The target is a metal-binding protein from Natrialbaceae, possibly a single domain of it.

Target sequence: MRRDELINLHALLREIRGAMADRGDVHPEAFAAYDHQRTRPMHVHRAKRDHKRAVRLLLWGIVRSITVETEVPAPRQ

Starting nanobody, numbered sequentially along the chain: QVQLVETGGGLVQAGGSLRLSCAASGRSFSSYMMAWFRQAPGTEREFVALITSGGSTVYADSVKGRFVISRDNDKNMAYLQMNSLKSEDTAIYYCGAIGLSGGGGGGSSQVYYYWGQGTQVTVSS

Every structure and binding outcome here is a computed prediction, and none is an experimental measurement.

What happens when the binder takes M33I, T52F, L100F and S109Y together? Its Met33 (CDR1) touches target Leu12, and its Thr52 (CDR2) target Leu9. In CDR3, Leu100 lies against target Leu12, Glu15 and Ile16, while Ser109 hydrogen-bonds to that glutamate.

Predicted affinity decreases sharply, and the binder can no longer be placed reliably. Three new aromatic rings may crowd the target helix, but no single edit can be blamed.

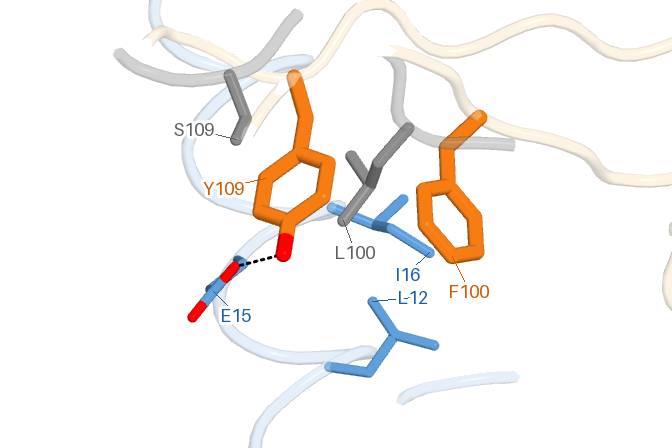
L100F and S109Y beside target Leu12, Glu15 and Ile16, with old side chains gray, new ones orange and target residues blue. Only one of the repeated predictions is pictured each time, with dashes for its possible hydrogen bonds; the description keeps to bonds found in a majority of the models.

How does Y113R fare? This CDR3 tyrosine rests against target Met20, Arg23 and Ile66 and hydrogen-bonds to target Asp25.

The variant ranks lower than the parent (the best design so far, here the starting one), and its pose is uncertain. Arginine could in principle pair with the aspartate, but it probably replaces the ring's packing poorly and brings positive charge near target Arg23.

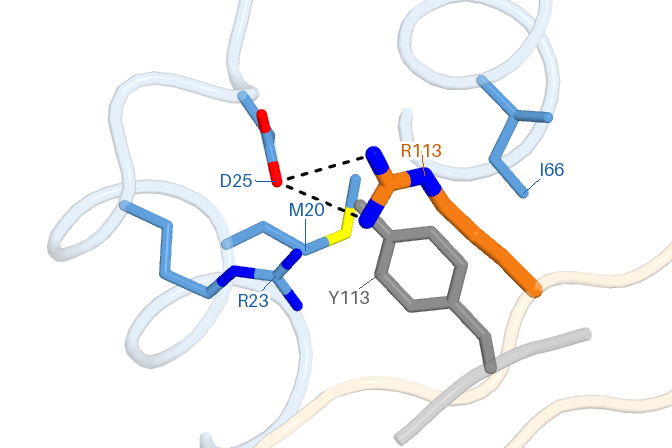
Y113R with target Met20, Arg23, Asp25 and Ile66.

Binder Tyr59, in CDR2, makes a backbone hydrogen bond to target Arg56. What does Y59W do?

It decreases predicted affinity and leaves no dependable pose. Tryptophan offers the same backbone, so that contact does not explain the result, though the larger ring might disturb the surrounding binder structure.

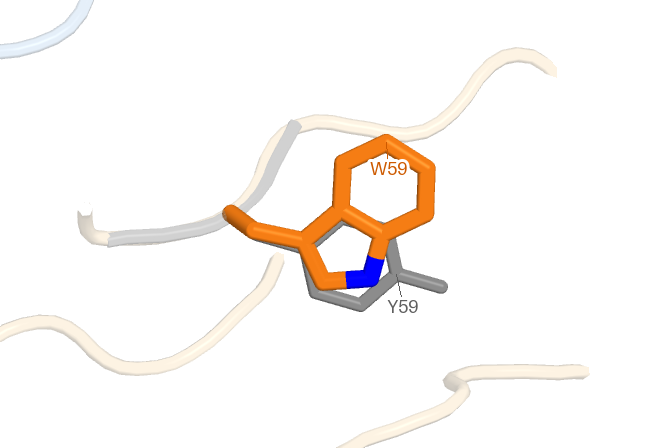
Y59W laid onto the parent's pose, with no target residue near enough to draw.

What if CDR2 receives L50R, S56G, T57A and Y59H? Binder Leu50 touches target Leu9, binder Ser56 and (faintly) Thr57 touch target Met1, and binder Tyr59 has its backbone bond to target Arg56.

This trial ranks far lower, with no trustworthy placement. A charge against a leucine and a more flexible loop are both plausible costs, which cannot be separated here.

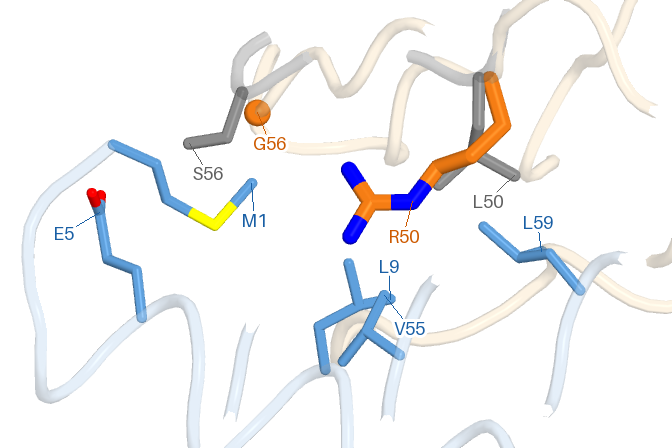
L50R and S56G laid onto the parent's pose, near target Met1, Glu5, Leu9, Val55 and Leu59.

Tyr112, in CDR3, has no consistent contact with the target. What follows when Y112F removes its hydroxyl?

Predicted affinity increases, and Y112F is carried forward in the new parent. The phenylalanine makes no consistent contact either. Elsewhere, binder Leu50 picks up target Leu59, and binder Ser109 loses its hydrogen bond to target Glu15. The contacts offer no direct explanation, so the effect may come from how the loop sits.

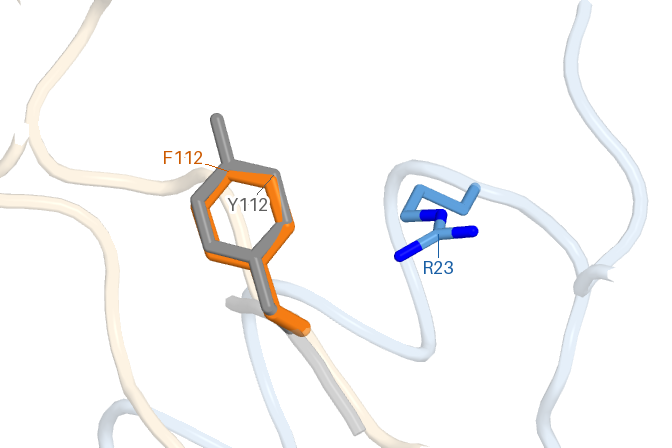
Y112F with target Arg23.

Where does V58L rank? It lengthens a CDR2 valine that sits against target Val55 and Leu59.

It ranks about level with the parent and is not kept. The leucine only grazes target Leu9, Lys52, Val55, Arg56 and Leu59. Binder Tyr113 gains contact with target Arg23, while binder Met33 and Thr52 lose target Leu12 and Leu9, respectively. The extra carbon seems to redistribute packing without improving it.

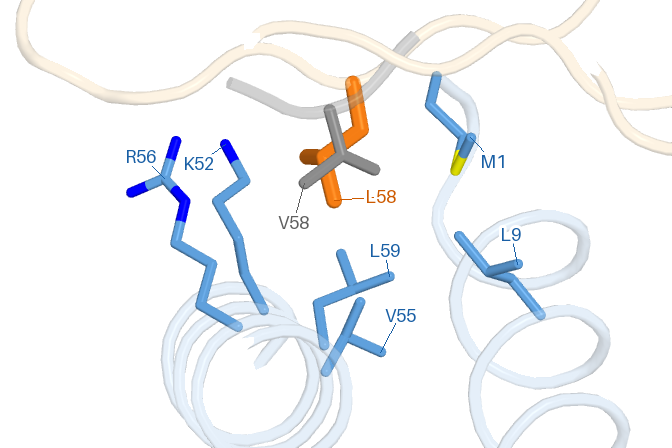
V58L among target Leu9, Lys52, Val55, Arg56 and Leu59.

What is the effect of I98P, at a CDR3 isoleucine that touches target Ile16?

The result is a large decrease in predicted affinity, with no reliable pose. Proline restricts the backbone and lacks an amide hydrogen, so it may distort the base of CDR3 as well as shrink a hydrophobic contact.

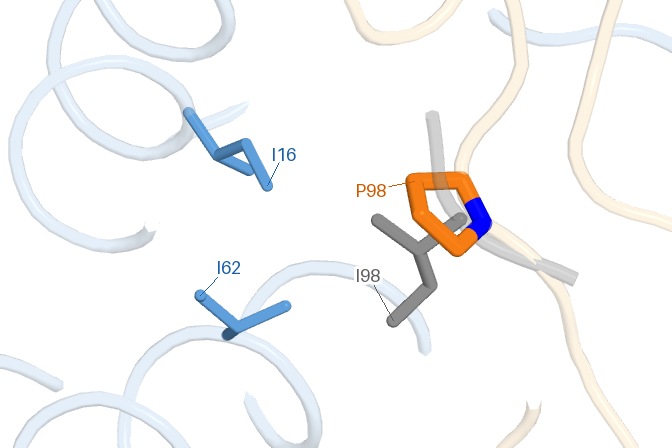
I98P laid onto the parent's pose, beside target Ile16 and Ile62.

In the parent, CDR2 Ser56 touches target Met1 and hydrogen-bonds to target Glu5. How does S56K compare?

It ranks far lower, and the model cannot settle on a placement. Although a glutamate is nearby, so is target Arg2, and a long, charged side chain may be hard to accommodate between that arginine and the neighboring nonpolar surface.

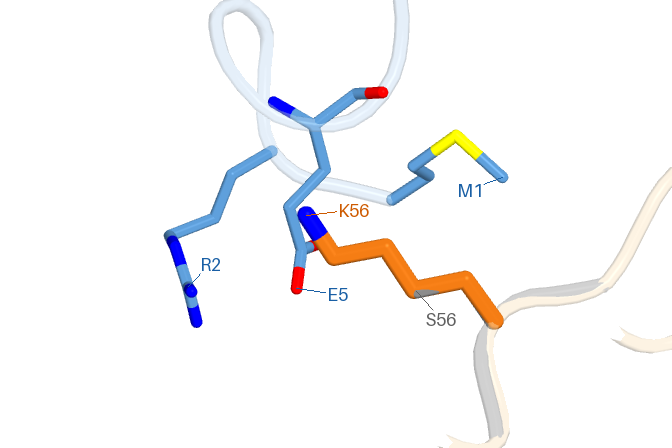
S56K laid onto the parent's pose, near target Met1, Arg2 and Glu5.

What comes of combining M33A, L50I, L100M and Q110F? Binder Met33 meets target Leu12, binder Leu50 meets target Leu9 and Leu59, and binder Leu100 meets target Leu12, Glu15 and Ile16. Gln110, in CDR3, has no regular partner.

Predicted affinity decreases steeply, and the new contacts cannot be read with confidence. All the replacements are nonpolar, which suggests that size and shape matter too, though the responsible edit is unknown.

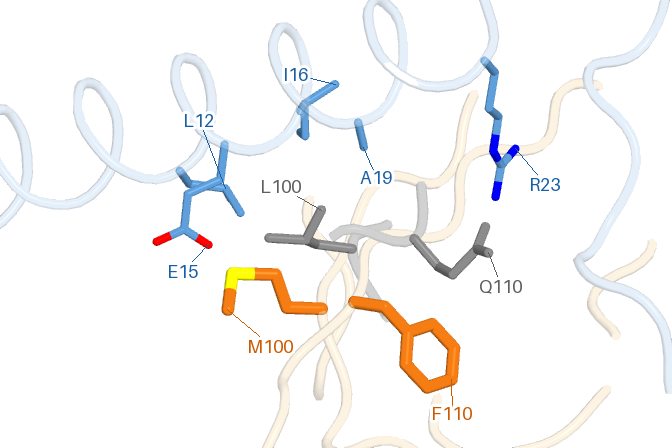
L100M and Q110F with target Leu12, Glu15, Ile16, Ala19 and Arg23.

How does the binder respond to Y59F, L100T, V111T and Y113K? Its Tyr59 brushes target Arg56, and its Leu100 covers target Leu12, Glu15 and Ile16. Its Val111, in CDR3, touches target Ile16, Ala19, Met20 and Arg23, with a backbone bond to the last. Its Tyr113 touches target Met20 and Ile66 and bonds to target Asp25.

The design ranks far lower, and its pose shifts. Binder Phe59 still brushes the arginine, but binder Thr100 and Lys113 have no lasting contacts, and Thr111 only skims target Ile16. CDR2 loses packing too, although binder Met33 and Phe112 find new partners. Making CDR3 more polar probably weakens its hold on a largely hydrophobic surface.

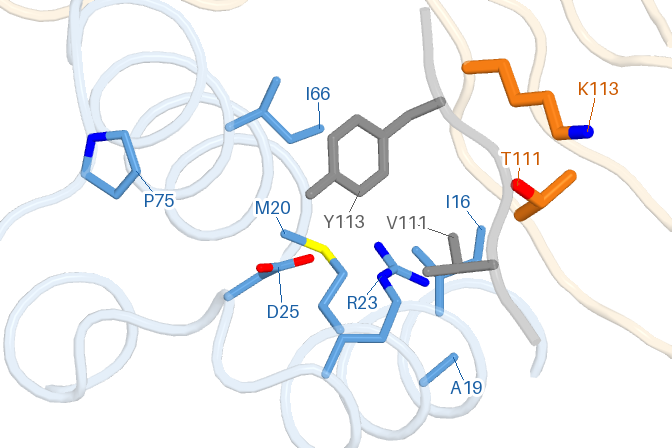
V111T and Y113K with target Ile16, Ala19, Met20, Arg23, Asp25 and Ile66.

Binder Phe112 has no steady partner on the target. What does F112E change?

Predicted affinity decreases. The glutamate finds no partner either, and a new contact between binder Met33 and target Leu13 does not explain the decline. With phenylalanine ahead of both tyrosine and glutamate, this position may favor a nonpolar ring for the sake of the binder's own structure.

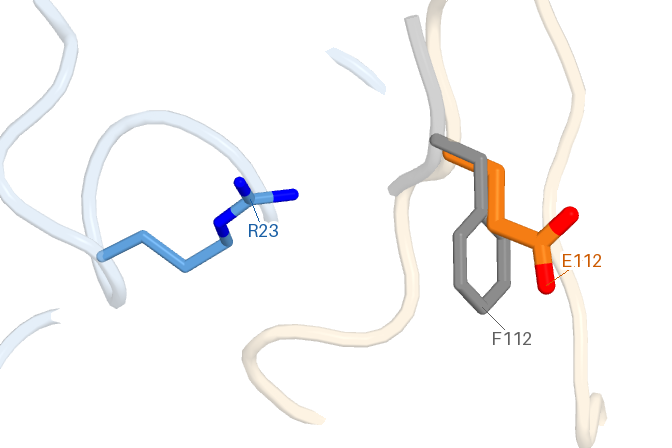
F112E with target Arg23.

What about Y113M, which replaces the binder tyrosine that touches target Met20 and Ile66 and hydrogen-bonds to target Asp25?

It ranks much lower than the parent. Methionine keeps both nonpolar contacts but loses the hydrogen bond, and binder Val111 stops packing against target Arg23. Taken with Y113R, this suggests that the site favors a ring and a hydrogen-bond donor together.

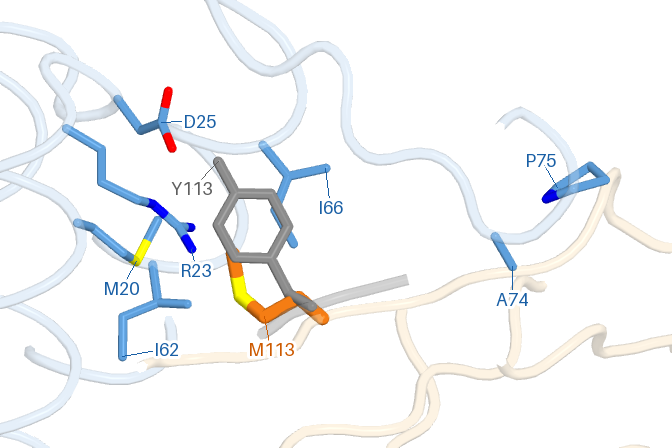
Y113M among target Met20, Arg23, Asp25, Ile62 and Ile66.

How do L50R, Y59N, I98E and L100I fare as a set? Binder Leu50 lies on target Leu9 and Leu59, and binder Tyr59 grazes target Arg56. Binder Ile98 and Leu100 share target Ile16, with the leucine also reaching target Leu12 and Glu15.

Predicted affinity decreases greatly, and no credible pose emerges. Burying charges where two hydrophobic residues sat is a likely cost, though the trial isolates neither edit.

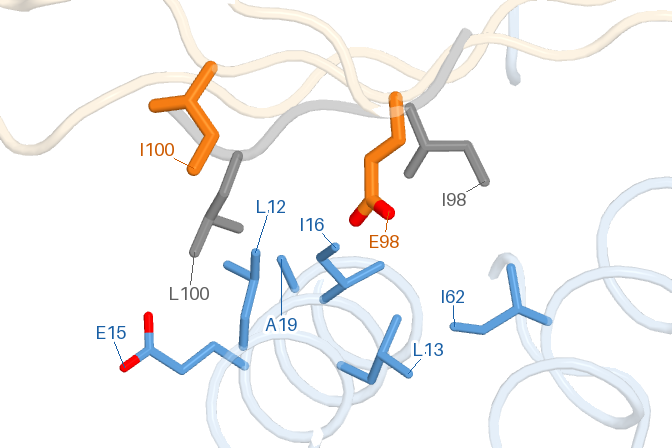
L100I and I98E laid onto the parent's pose, near target Leu12, Leu13, Glu15, Ile16 and Ile62.

Binder Val111 nestles among target Ile16, Ala19, Met20 and Arg23, and its backbone bonds to that arginine. Where does V111Y rank?

It ranks lower. The tyrosine keeps those packing partners but lacks the backbone bond, and it hydrogen-bonds to target Asp25. Binder Tyr113 meanwhile loses both that aspartate and target Met20, so the two tyrosines appear to compete for one site.

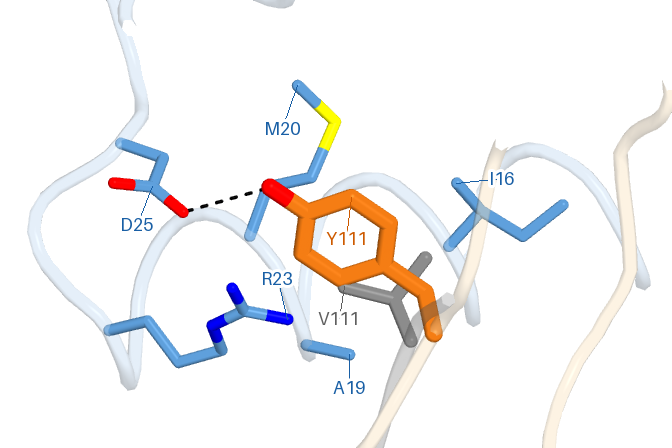
V111Y with target Ile16, Ala19, Met20, Arg23 and Asp25.

What happens with S56I, at the CDR2 serine that touches target Met1 and hydrogen-bonds to target Glu5?

Predicted affinity increases greatly, and this variant becomes the parent. Isoleucine gives up the hydrogen bond and lies against target Met1, Leu9 and Val55. The pose shifts: binder Met33 trades target Leu12 for Leu13, Leu59 and Ile62, framework Phe37 leaves target Val63, and framework Glu44 loses its salt bridge to target Arg64. The likely gain is coverage of a hydrophobic patch between two helices, for which serine is too small and lysine too polar.

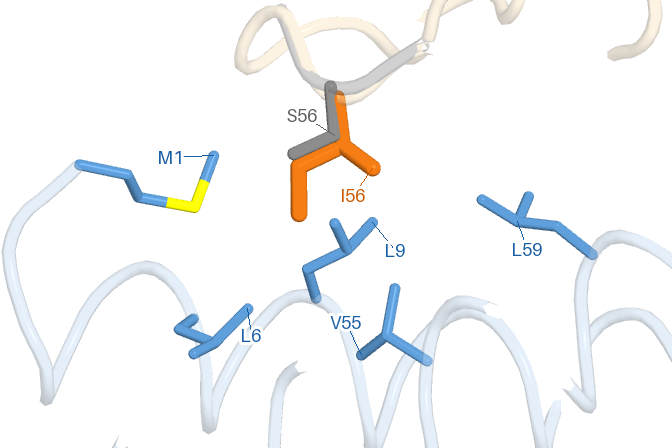
S56I with the old binder laid onto the new pose, near target Met1, Leu6, Leu9, Val55 and Leu59.

What do I56F, I98L, S101I and S109R do together? Binder Ile56 touches target Met1, Leu9 and Val55. In CDR3, Ile98 now touches target Ile66, Ser101 has no regular contact, and Ser109 skims target Glu15 and Ala19.

The combination ranks higher, and all four edits pass into the parent. Binder Phe56 reaches target Met1, Leu6, Leu9, Lys52, Val55, Arg56 and Leu59. Binder Leu98 spans target Ile16 and Ile66, binder Arg109 forms a salt bridge with target Glu15, and binder Ile101 stays unengaged. Binder Tyr113 also gains target Met20, while binder Thr57 loses a backbone bond to target Arg56. Fuller packing and the charge pair may both help, but the credit cannot be divided.

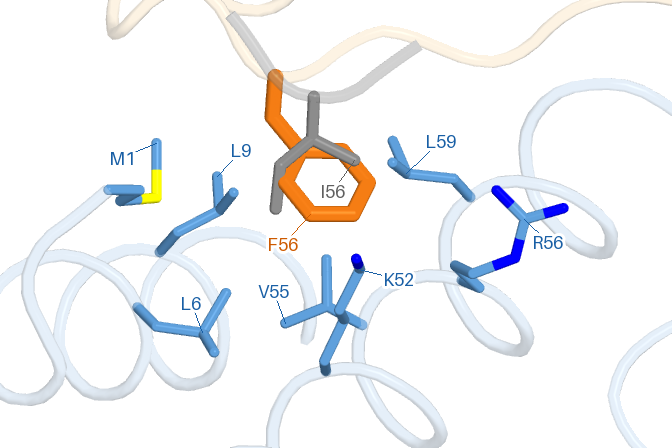
I56F among target Met1, Leu6, Leu9, Lys52, Val55, Arg56 and Leu59.

F56Y adds a hydroxyl to the binder ring lodged between target Leu6 and Leu9 on one side and target Lys52 to Leu59 on the other. What is the result?

Predicted affinity decreases sharply. Tyrosine retains target Met1, Leu9, Val55 and Leu59 but loses Leu6, Lys52 and Arg56, and binder Met33 comes off target Leu59. The hydroxyl is probably costly to bury and keeps the ring from seating as deeply.

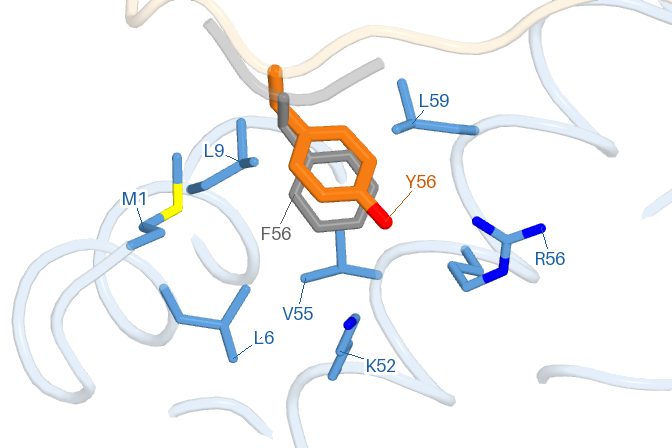
F56Y among target Met1, Leu6, Leu9, Lys52, Val55, Arg56 and Leu59.

How does M33F compare with the parent, whose CDR1 methionine touches target Leu13 and Leu59?

Predicted affinity is essentially unchanged, and the methionine stays. The ring keeps both partners and adds target Leu12 and Ile16, while binder Val111 loses its packing against target Arg23. The gain in one place may be offset by the loss in the other.

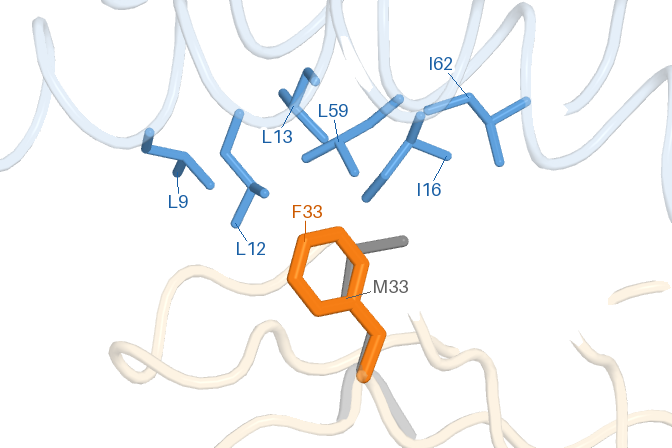
M33F with target Leu12, Leu13, Ile16 and Leu59.

What follows from G54N, L100S, R109Q and V111I? Gly54, in CDR2, grazes target Met1. Binder Leu100 touches target Glu15 and Ile16, binder Arg109 pairs with that glutamate, and binder Val111 rests on target Ala19, Met20 and Arg23.

This design ranks lower. Binder Asn54 settles against target Met1 and binder Ile111 preserves the valine's contacts, but binder Ser100 only brushes target Leu12 and Ile16, and binder Gln109 touches the glutamate without a salt bridge. Framework Phe37 also loses target Ile66 and Thr67, and binder Tyr113 loses target Met20. The lost packing and charge pair are plausible causes, though neither is tested alone.

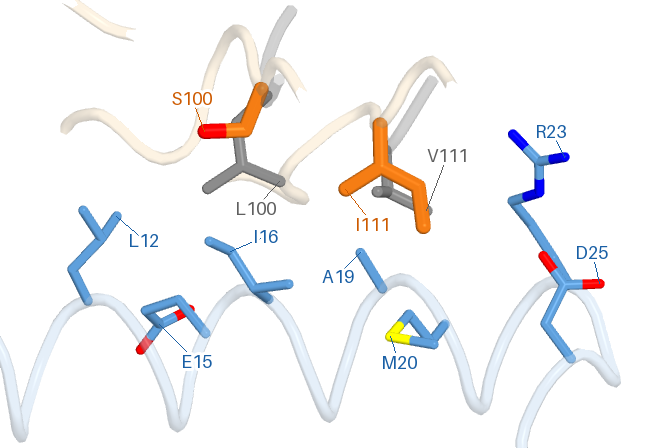
V111I and L100S with target Leu12, Glu15, Ile16, Ala19, Met20 and Arg23.

The best design overall carries S56F, I98L, S101I, S109R and Y112F. It ranks far higher than the start, and its interface is predicted with confidence.

Its sequence: QVQLVETGGGLVQAGGSLRLSCAASGRSFSSYMMAWFRQAPGTEREFVALITSGGFTVYADSVKGRFVISRDNDKNMAYLQMNSLKSEDTAIYYCGALGLIGGGGGGSRQVFYYWGQGTQVTVSS

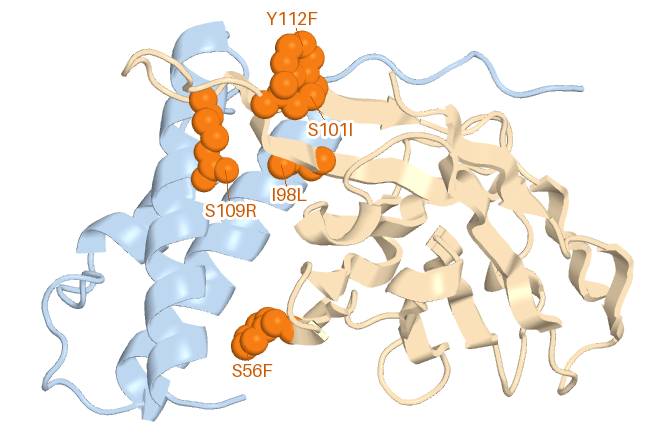
The whole final complex, with the target pale blue, the binder pale orange and side chains that differ from the start as orange spheres.

The predictions favor a binder that covers the target's hydrophobic helical surface with closely fitting nonpolar side chains. The clearest preference is at binder position 56, where isoleucine or, in the best design, phenylalanine fills the patch around target Leu9 and Val55. Binder Met33, Leu50, Thr52 and Val58 surround target Leu59, leucines at binder positions 98 and 100 cover target Ile16, and framework Phe37, Phe47 and Trp115 extend the packing over target Trp60, Val63 and Ile66.

In CDR3, the predictions also favor a compact valine at 111 and a tyrosine at 113 that both packs and hydrogen-bonds to target Asp25. Phenylalanine is preferred at 112, apparently for indirect reasons. Arginine at 109 pairs with target Glu15, though its own contribution is not isolated.

They disfavor lysine or tyrosine at binder position 56, tryptophan at 59, proline at 98, tyrosine at 111, glutamate at 112 and every replacement tried at 113. Combinations that put polar or charged residues at 50, 98 or 100 also rank lower. Extra bulk at 33 or 58 brings no predicted benefit, even when the side chain reaches more of the target.